The target is a bacterial HEPN domain-containing protein.

Target sequence: MDSKPNLENLQRSGGLKAEPPDRKECDGLMRSARDRLRDAGNPLLSFASRFDLAYNAAHAIALTALRLQGYRSDKRYLVFQCLIHSADANKVQVRLLALCHERRNLAEYEGYMDEDEALLGQLMDGAITLLNKVEDVLAVHQWQ

Starting minibinder sequence: MSFMEEILERVKEAYELLKNGDYDDDYVEDVQNIKEEIFEEEDEDTFEVRKKLFKLLYEFARYFIIKKDEEKALEKLEKAVKLVERYLRSN

All structures and binding effects described here were computed, not measured.

## Variant 1: position 58

Replacing Y with L at binder position 58 was predicted to make binding much weaker. The tyrosine, on helix 3, lay against the target's L99, E102, R103 and L106. Leucine reached the same residues, so the contacts alone did not explain the drop; perhaps the broad ring filled this surface better. The starting design remained the parent.

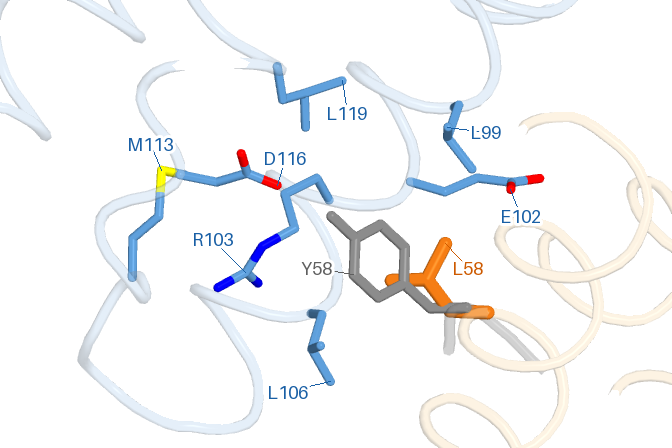
Y to L at position 58, with the old side chain in gray, the new one in orange and target residues, including L99, E102, R103 and L106, in blue. In every panel, a dashed line is a polar contact in that particular model; the text goes by what most predictions agree on, which may be fewer bonds.

## Variant 2: position 32

With Q to Y at position 32, modelled binding deteriorated sharply relative to the parent. The glutamine, on helix 2, only grazed the target, whereas tyrosine settled against target Y77 and A98. The added contact did not pay off, possibly because the site suited a slimmer polar side chain.

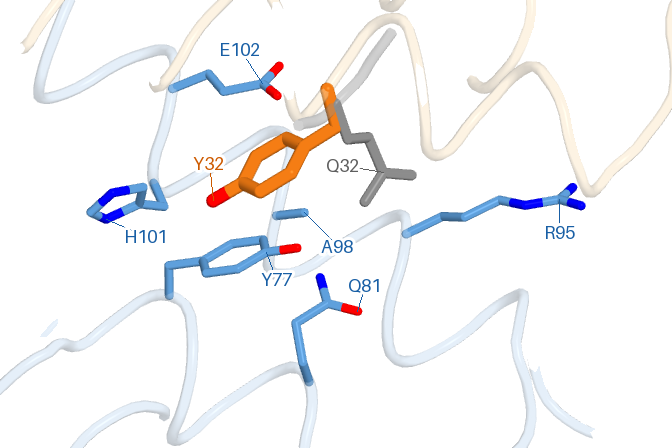
Q to Y at position 32, with target Y77, R95, A98 and E102.

## Variant 3: position 54

The replacement of F with A at position 54 was predicted to be roughly neutral for affinity. On helix 3, the ring had covered target E102, N105, L106 and Y109, while alanine merely brushed L106. Either the ring was dispensable, or new salt bridges from binder D25, D26 and E29 to target K91 and R95 compensated. The parent was retained.

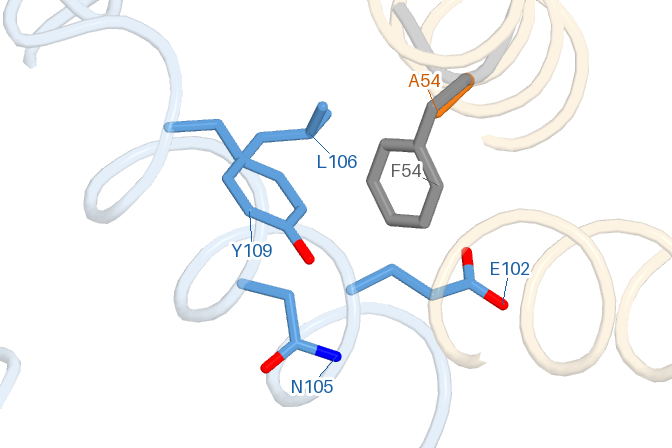
F to A at position 54, with target E102, N105, L106 and Y109.

## Variant 4: position 66

Modelling I to T at position 66 suggested essentially unchanged binding. The isoleucine, on helix 3, rested on target L99, and the smaller, more polar threonine only skimmed L99 and Q122. That hydrophobic contact seemed to contribute little, and the replacement was not kept.

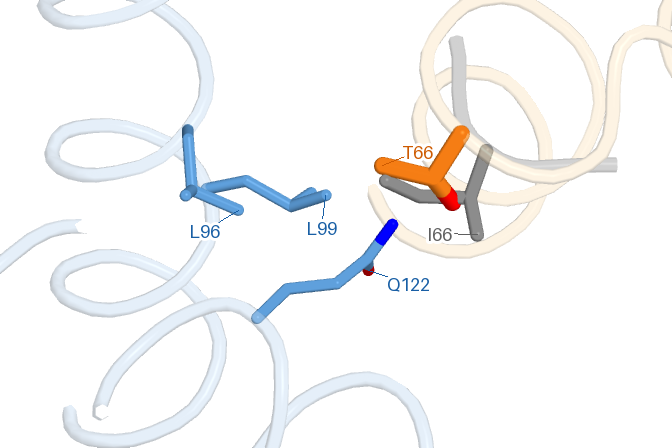
I to T at position 66, with target L96, L99 and Q122.

## Variant 5: positions 47 and 54

Carrying F to Y at position 47 and F to M at position 54, the binder was predicted to bind better than the parent. Both helix 3 residues still met target Y109, although methionine gave up the ring's other contacts. Elsewhere, binder D26 formed a salt bridge with target K91, and binder E29 took over from D25 in pairing with target R95. Neither replacement was tested alone, so neither could take the credit. This variant became the parent.

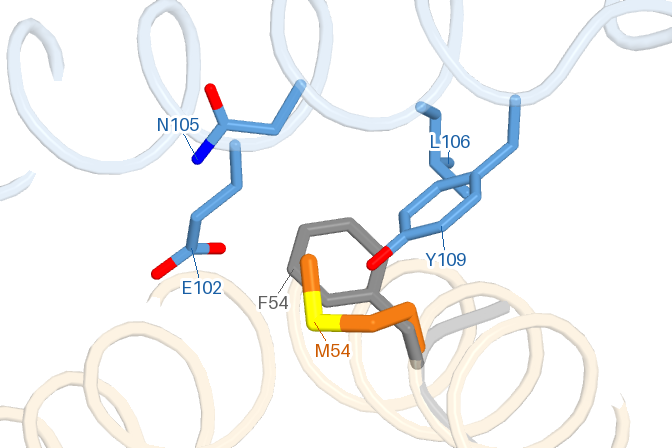
F to M at position 54, with target E102, N105, L106 and Y109.

## Variant 6: position 39

The replacement of F with R at position 39 was expected to weaken binding. The phenylalanine, on helix 2, lay against target N105 and Y109. Arginine kept only N105, and binder M54 also lost its hold on Y109, suggesting that a ring here helped seat the target's tyrosine. The variant was dropped.

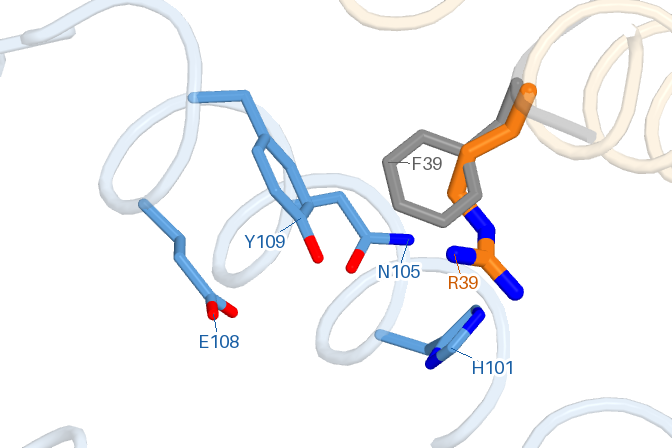
F to R at position 39, with target H101, N105, E108 and Y109.

## Variant 7: position 50

Introducing R to W at position 50 made computed binding much weaker. The arginine, on helix 3, made only glancing contact with target Y109, and tryptophan found no stable partner on the target. So small a change in contacts did not account for the penalty. Arginine stayed.

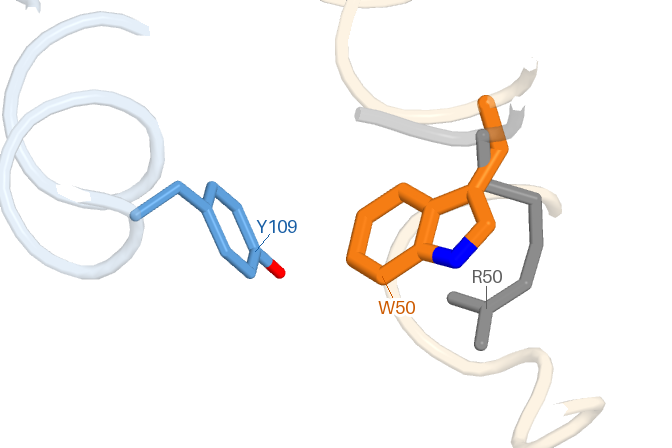
R to W at position 50, with target Y109.

## Variant 8: position 39

With F to Y at position 39, predicted binding improved over the parent. The ring still lay against target N105 and Y109, and the residue now also hydrogen-bonded to target E108. The added hydroxyl probably supplied a polar anchor at no cost in packing. Binder K55 also gained contact with target L106 and a salt bridge to E110. This variant became the parent.

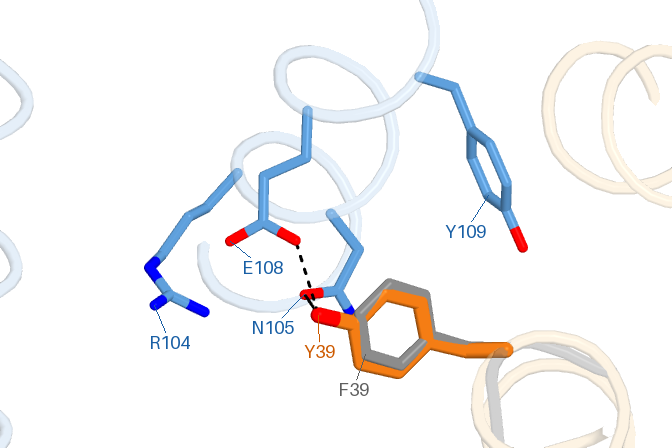
F to Y at position 39, with target N105, E108 and Y109.

## Variant 9: position 47

The replacement of Y with I at position 47 was computed to be about neutral for affinity. Isoleucine lost the tyrosine's contact with target Y109, and the bridge from binder K55 to target E110 disappeared too. Neither interaction appeared essential, but the parent stayed as it was.

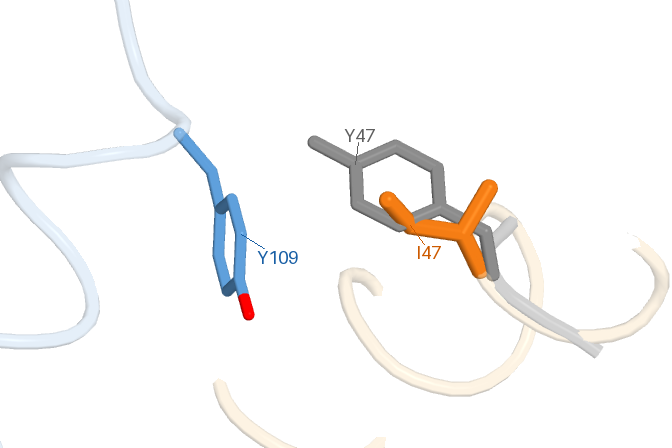
Y to I at position 47, with target Y109.

## Variant 10: position 29

Modelling E to Q at position 29 suggested little change in binding. The glutamate, on helix 2, lay along target R95 and paired with its charge. Neutral glutamine hydrogen-bonded to target Q81 instead, apparently an even trade, and was not carried forward.

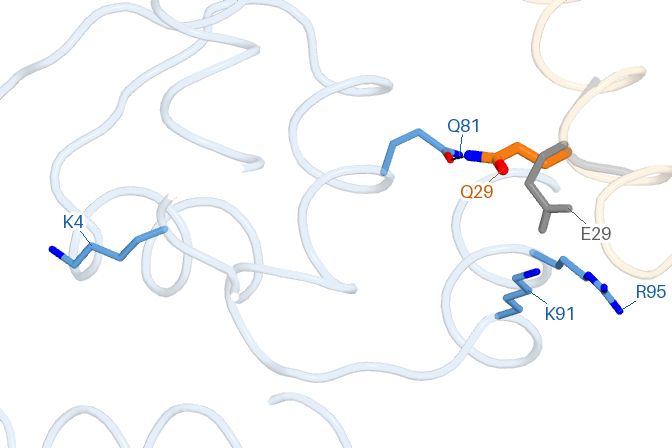
E to Q at position 29, with target Q81, K91 and R95.

## Variant 11: positions 32 and 33

Carrying Q to L at position 32 and N to D at position 33, the binder was predicted to bind far worse than the parent. By now, binder Q32 hydrogen-bonded to the backbone of target R95. Leucine touched target Y77 and E102 but could not make that bond. Aspartate kept the asparagine's hydrogen bonds to Y77 while adding a negative charge. Either change could have been responsible, and both were discarded.

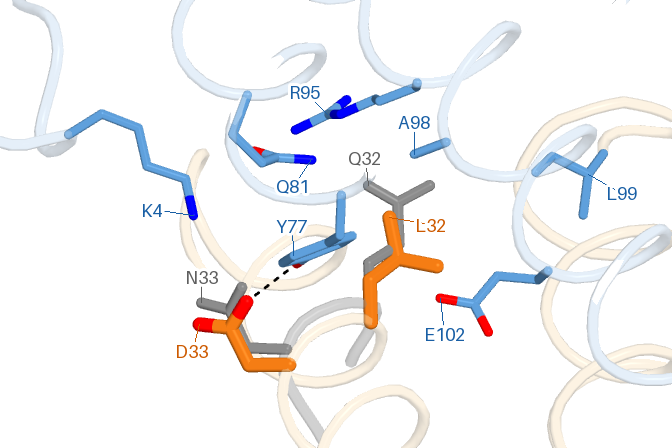
Q to L at position 32 and N to D at position 33, with target Y77, R95 and E102.

## Variant 12: position 50

The replacement of R with M at position 50 was expected to weaken binding greatly. In this parent the arginine hydrogen-bonded to target Y109, whereas methionine made no lasting target contact. Together with the tryptophan result, this suggested that arginine's charged, hydrogen-bonding tip mattered, either at the interface or within the binder. The parent stood.

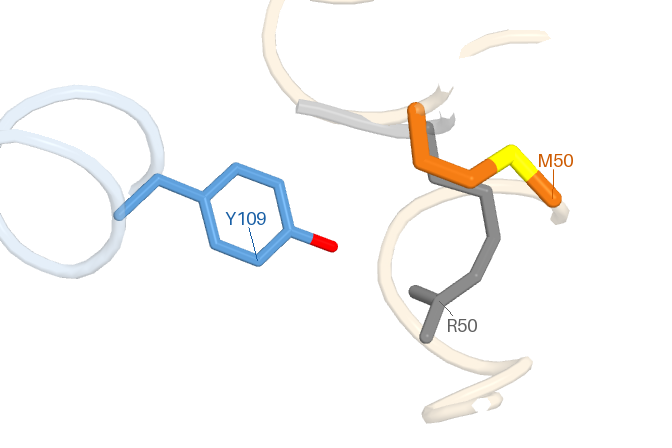
R to M at position 50, with target Y109.

## Variant 13: position 39

Introducing Y to N at position 39 made predicted binding much weaker. The short asparagine scarcely reached target N105 and lost both the packing against Y109 and the hydrogen bond to E108. Polarity without the ring's reach and surface seemed insufficient, and tyrosine was kept.

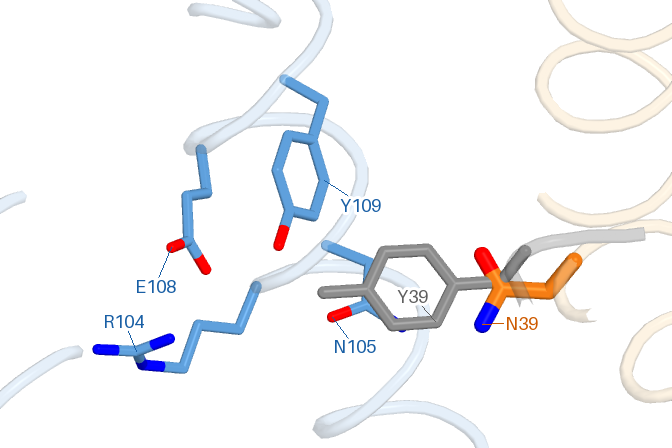
Y to N at position 39, with target N105, E108 and Y109.

## Variant 14: position 36

With E to M at position 36, modelled binding fell far below the parent's. Both side chains reached from helix 2 to target Y77, but only glutamate hydrogen-bonded to target H101. Binder Q32 and N33 also lost hydrogen bonds to target R95 and Y77, respectively, so the carboxylate may have supported a wider polar network. The variant was set aside.

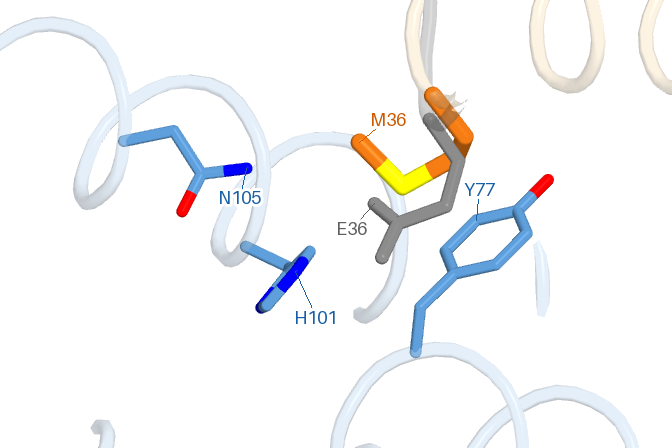
E to M at position 36, with target Y77, H101 and N105.

## Variant 15: position 29

The replacement of E with M at position 29 was predicted to leave affinity about level. Methionine gave up the salt bridge to target R95 but lay across K91, V94 and R95. As with glutamine, the charge looked dispensable when another contact took its place. The parent kept glutamate.

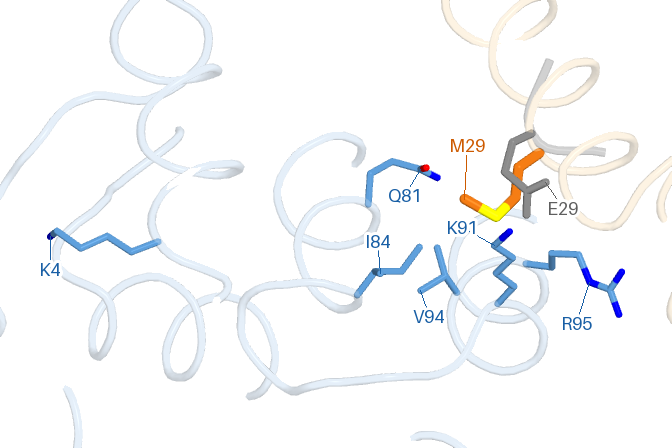
E to M at position 29, with target K91, V94 and R95.

## Variant 16: position 62

Modelling R to N at position 62 suggested poorer binding. The arginine reached from helix 3 to form a salt bridge with D116 in a target loop. Asparagine, shorter and uncharged, only brushed target L99 and D116. The lost ion pair was the likely cost, and the replacement was rejected.

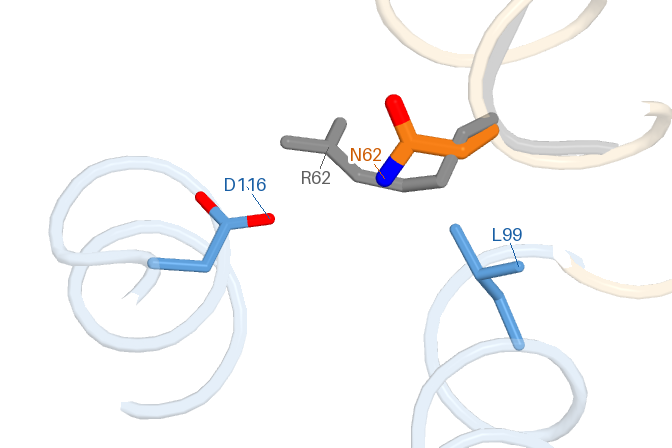
R to N at position 62, with target L99 and D116.

## Variant 17: position 35

Carrying K to M at position 35, the binder was predicted to bind better than the parent. Methionine, on helix 2, kept the lysine's packing against target E102 without its salt bridge, and binder Q32 now lay against E102 and hydrogen-bonded to it. Partly burying a lysine costs it hydration, so a neutral chain beside another hydrogen-bond donor may have been the cheaper arrangement. This variant became the parent.

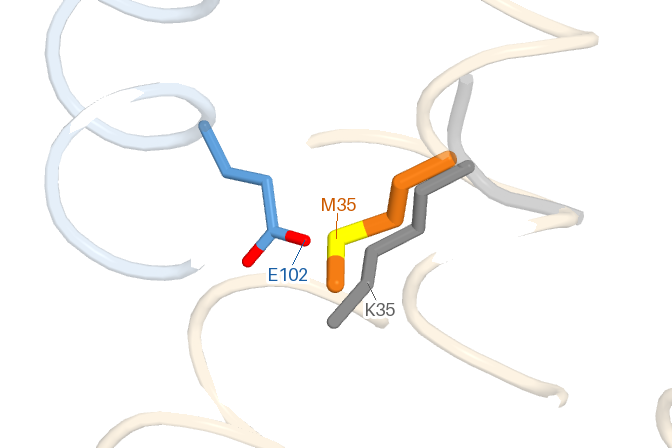
K to M at position 35, with target E102.

## Variant 18: position 39

The replacement of Y with E at position 39 was expected to weaken binding. Glutamate still met target N105 but lost Y109 and the hydrogen bond to E108, whose like charge may also have repelled it. As with arginine and asparagine, removing the ring removed the Y109 contact. Tyrosine stayed.

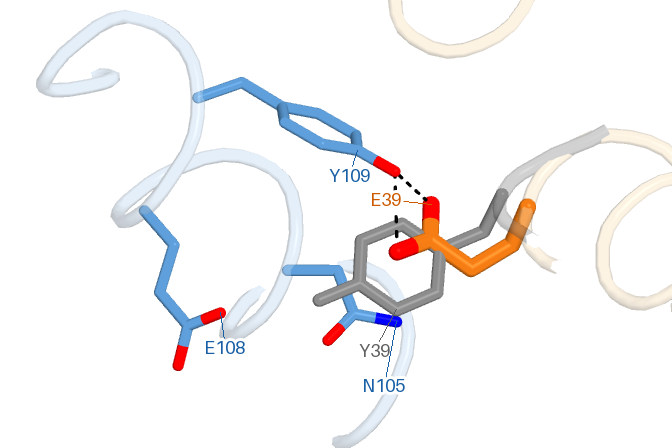
Y to E at position 39, with target N105, E108 and Y109.

## Variant 19: position 62

Introducing R to K at position 62 made little difference to computed binding. Lysine preserved the salt bridge to target D116, added another to D114 and rested on L99. A long, positive side chain seemed to be enough, with no evident gain from the extra contacts. The parent was retained.

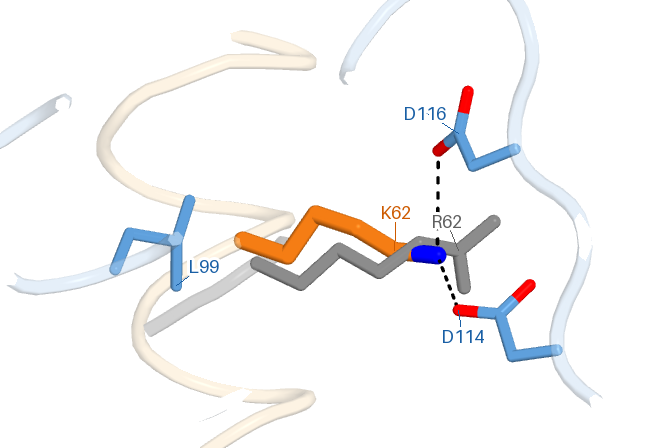
R to K at position 62, with target L99, D114 and D116.

## The final design

The best design was variant 17, which was predicted to bind far better than the start. It carried K to M at position 35, F to Y at position 39, F to Y at position 47 and F to M at position 54, and its interface was modelled with confidence.

Final sequence: MSFMEEILERVKEAYELLKNGDYDDDYVEDVQNIMEEIYEEEDEDTYEVRKKLMKLLYEFARYFIIKKDEEKALEKLEKAVKLVERYLRSN

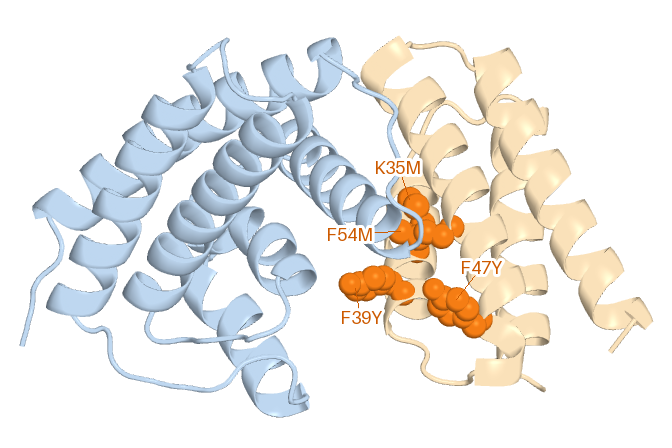
The final complex, with the target in pale blue, the binder in pale orange and the side chains that differ from the start as orange spheres.

## What this target wants from a binder

The predictions favored a binder that laid helices 2 and 3 along the target's largely helical stretch from K91 to Y109. They favored a ring at binder position 39, best a tyrosine that met target N105 and Y109 and bonded to E108, and tyrosine over leucine at position 58, against target L99, E102, R103 and L106.

The preferred polar residues were glutamate at binder position 36 for target H101, arginine at 50 beside target Y109, arginine or lysine at 62 for target D116, and probably glutamine at 32. Methionine did better than lysine at position 35, despite facing the acidic target E102, and binder Y47 and M54 were favored as a pair. Binder positions 29, 47, 54 and 66 each tolerated the single replacements tried.

The predictions argued against removing the rings at positions 39 and 58, putting hydrophobic residues at 36 or 50, placing a bulky ring at 32, or using a short, neutral side chain at 62.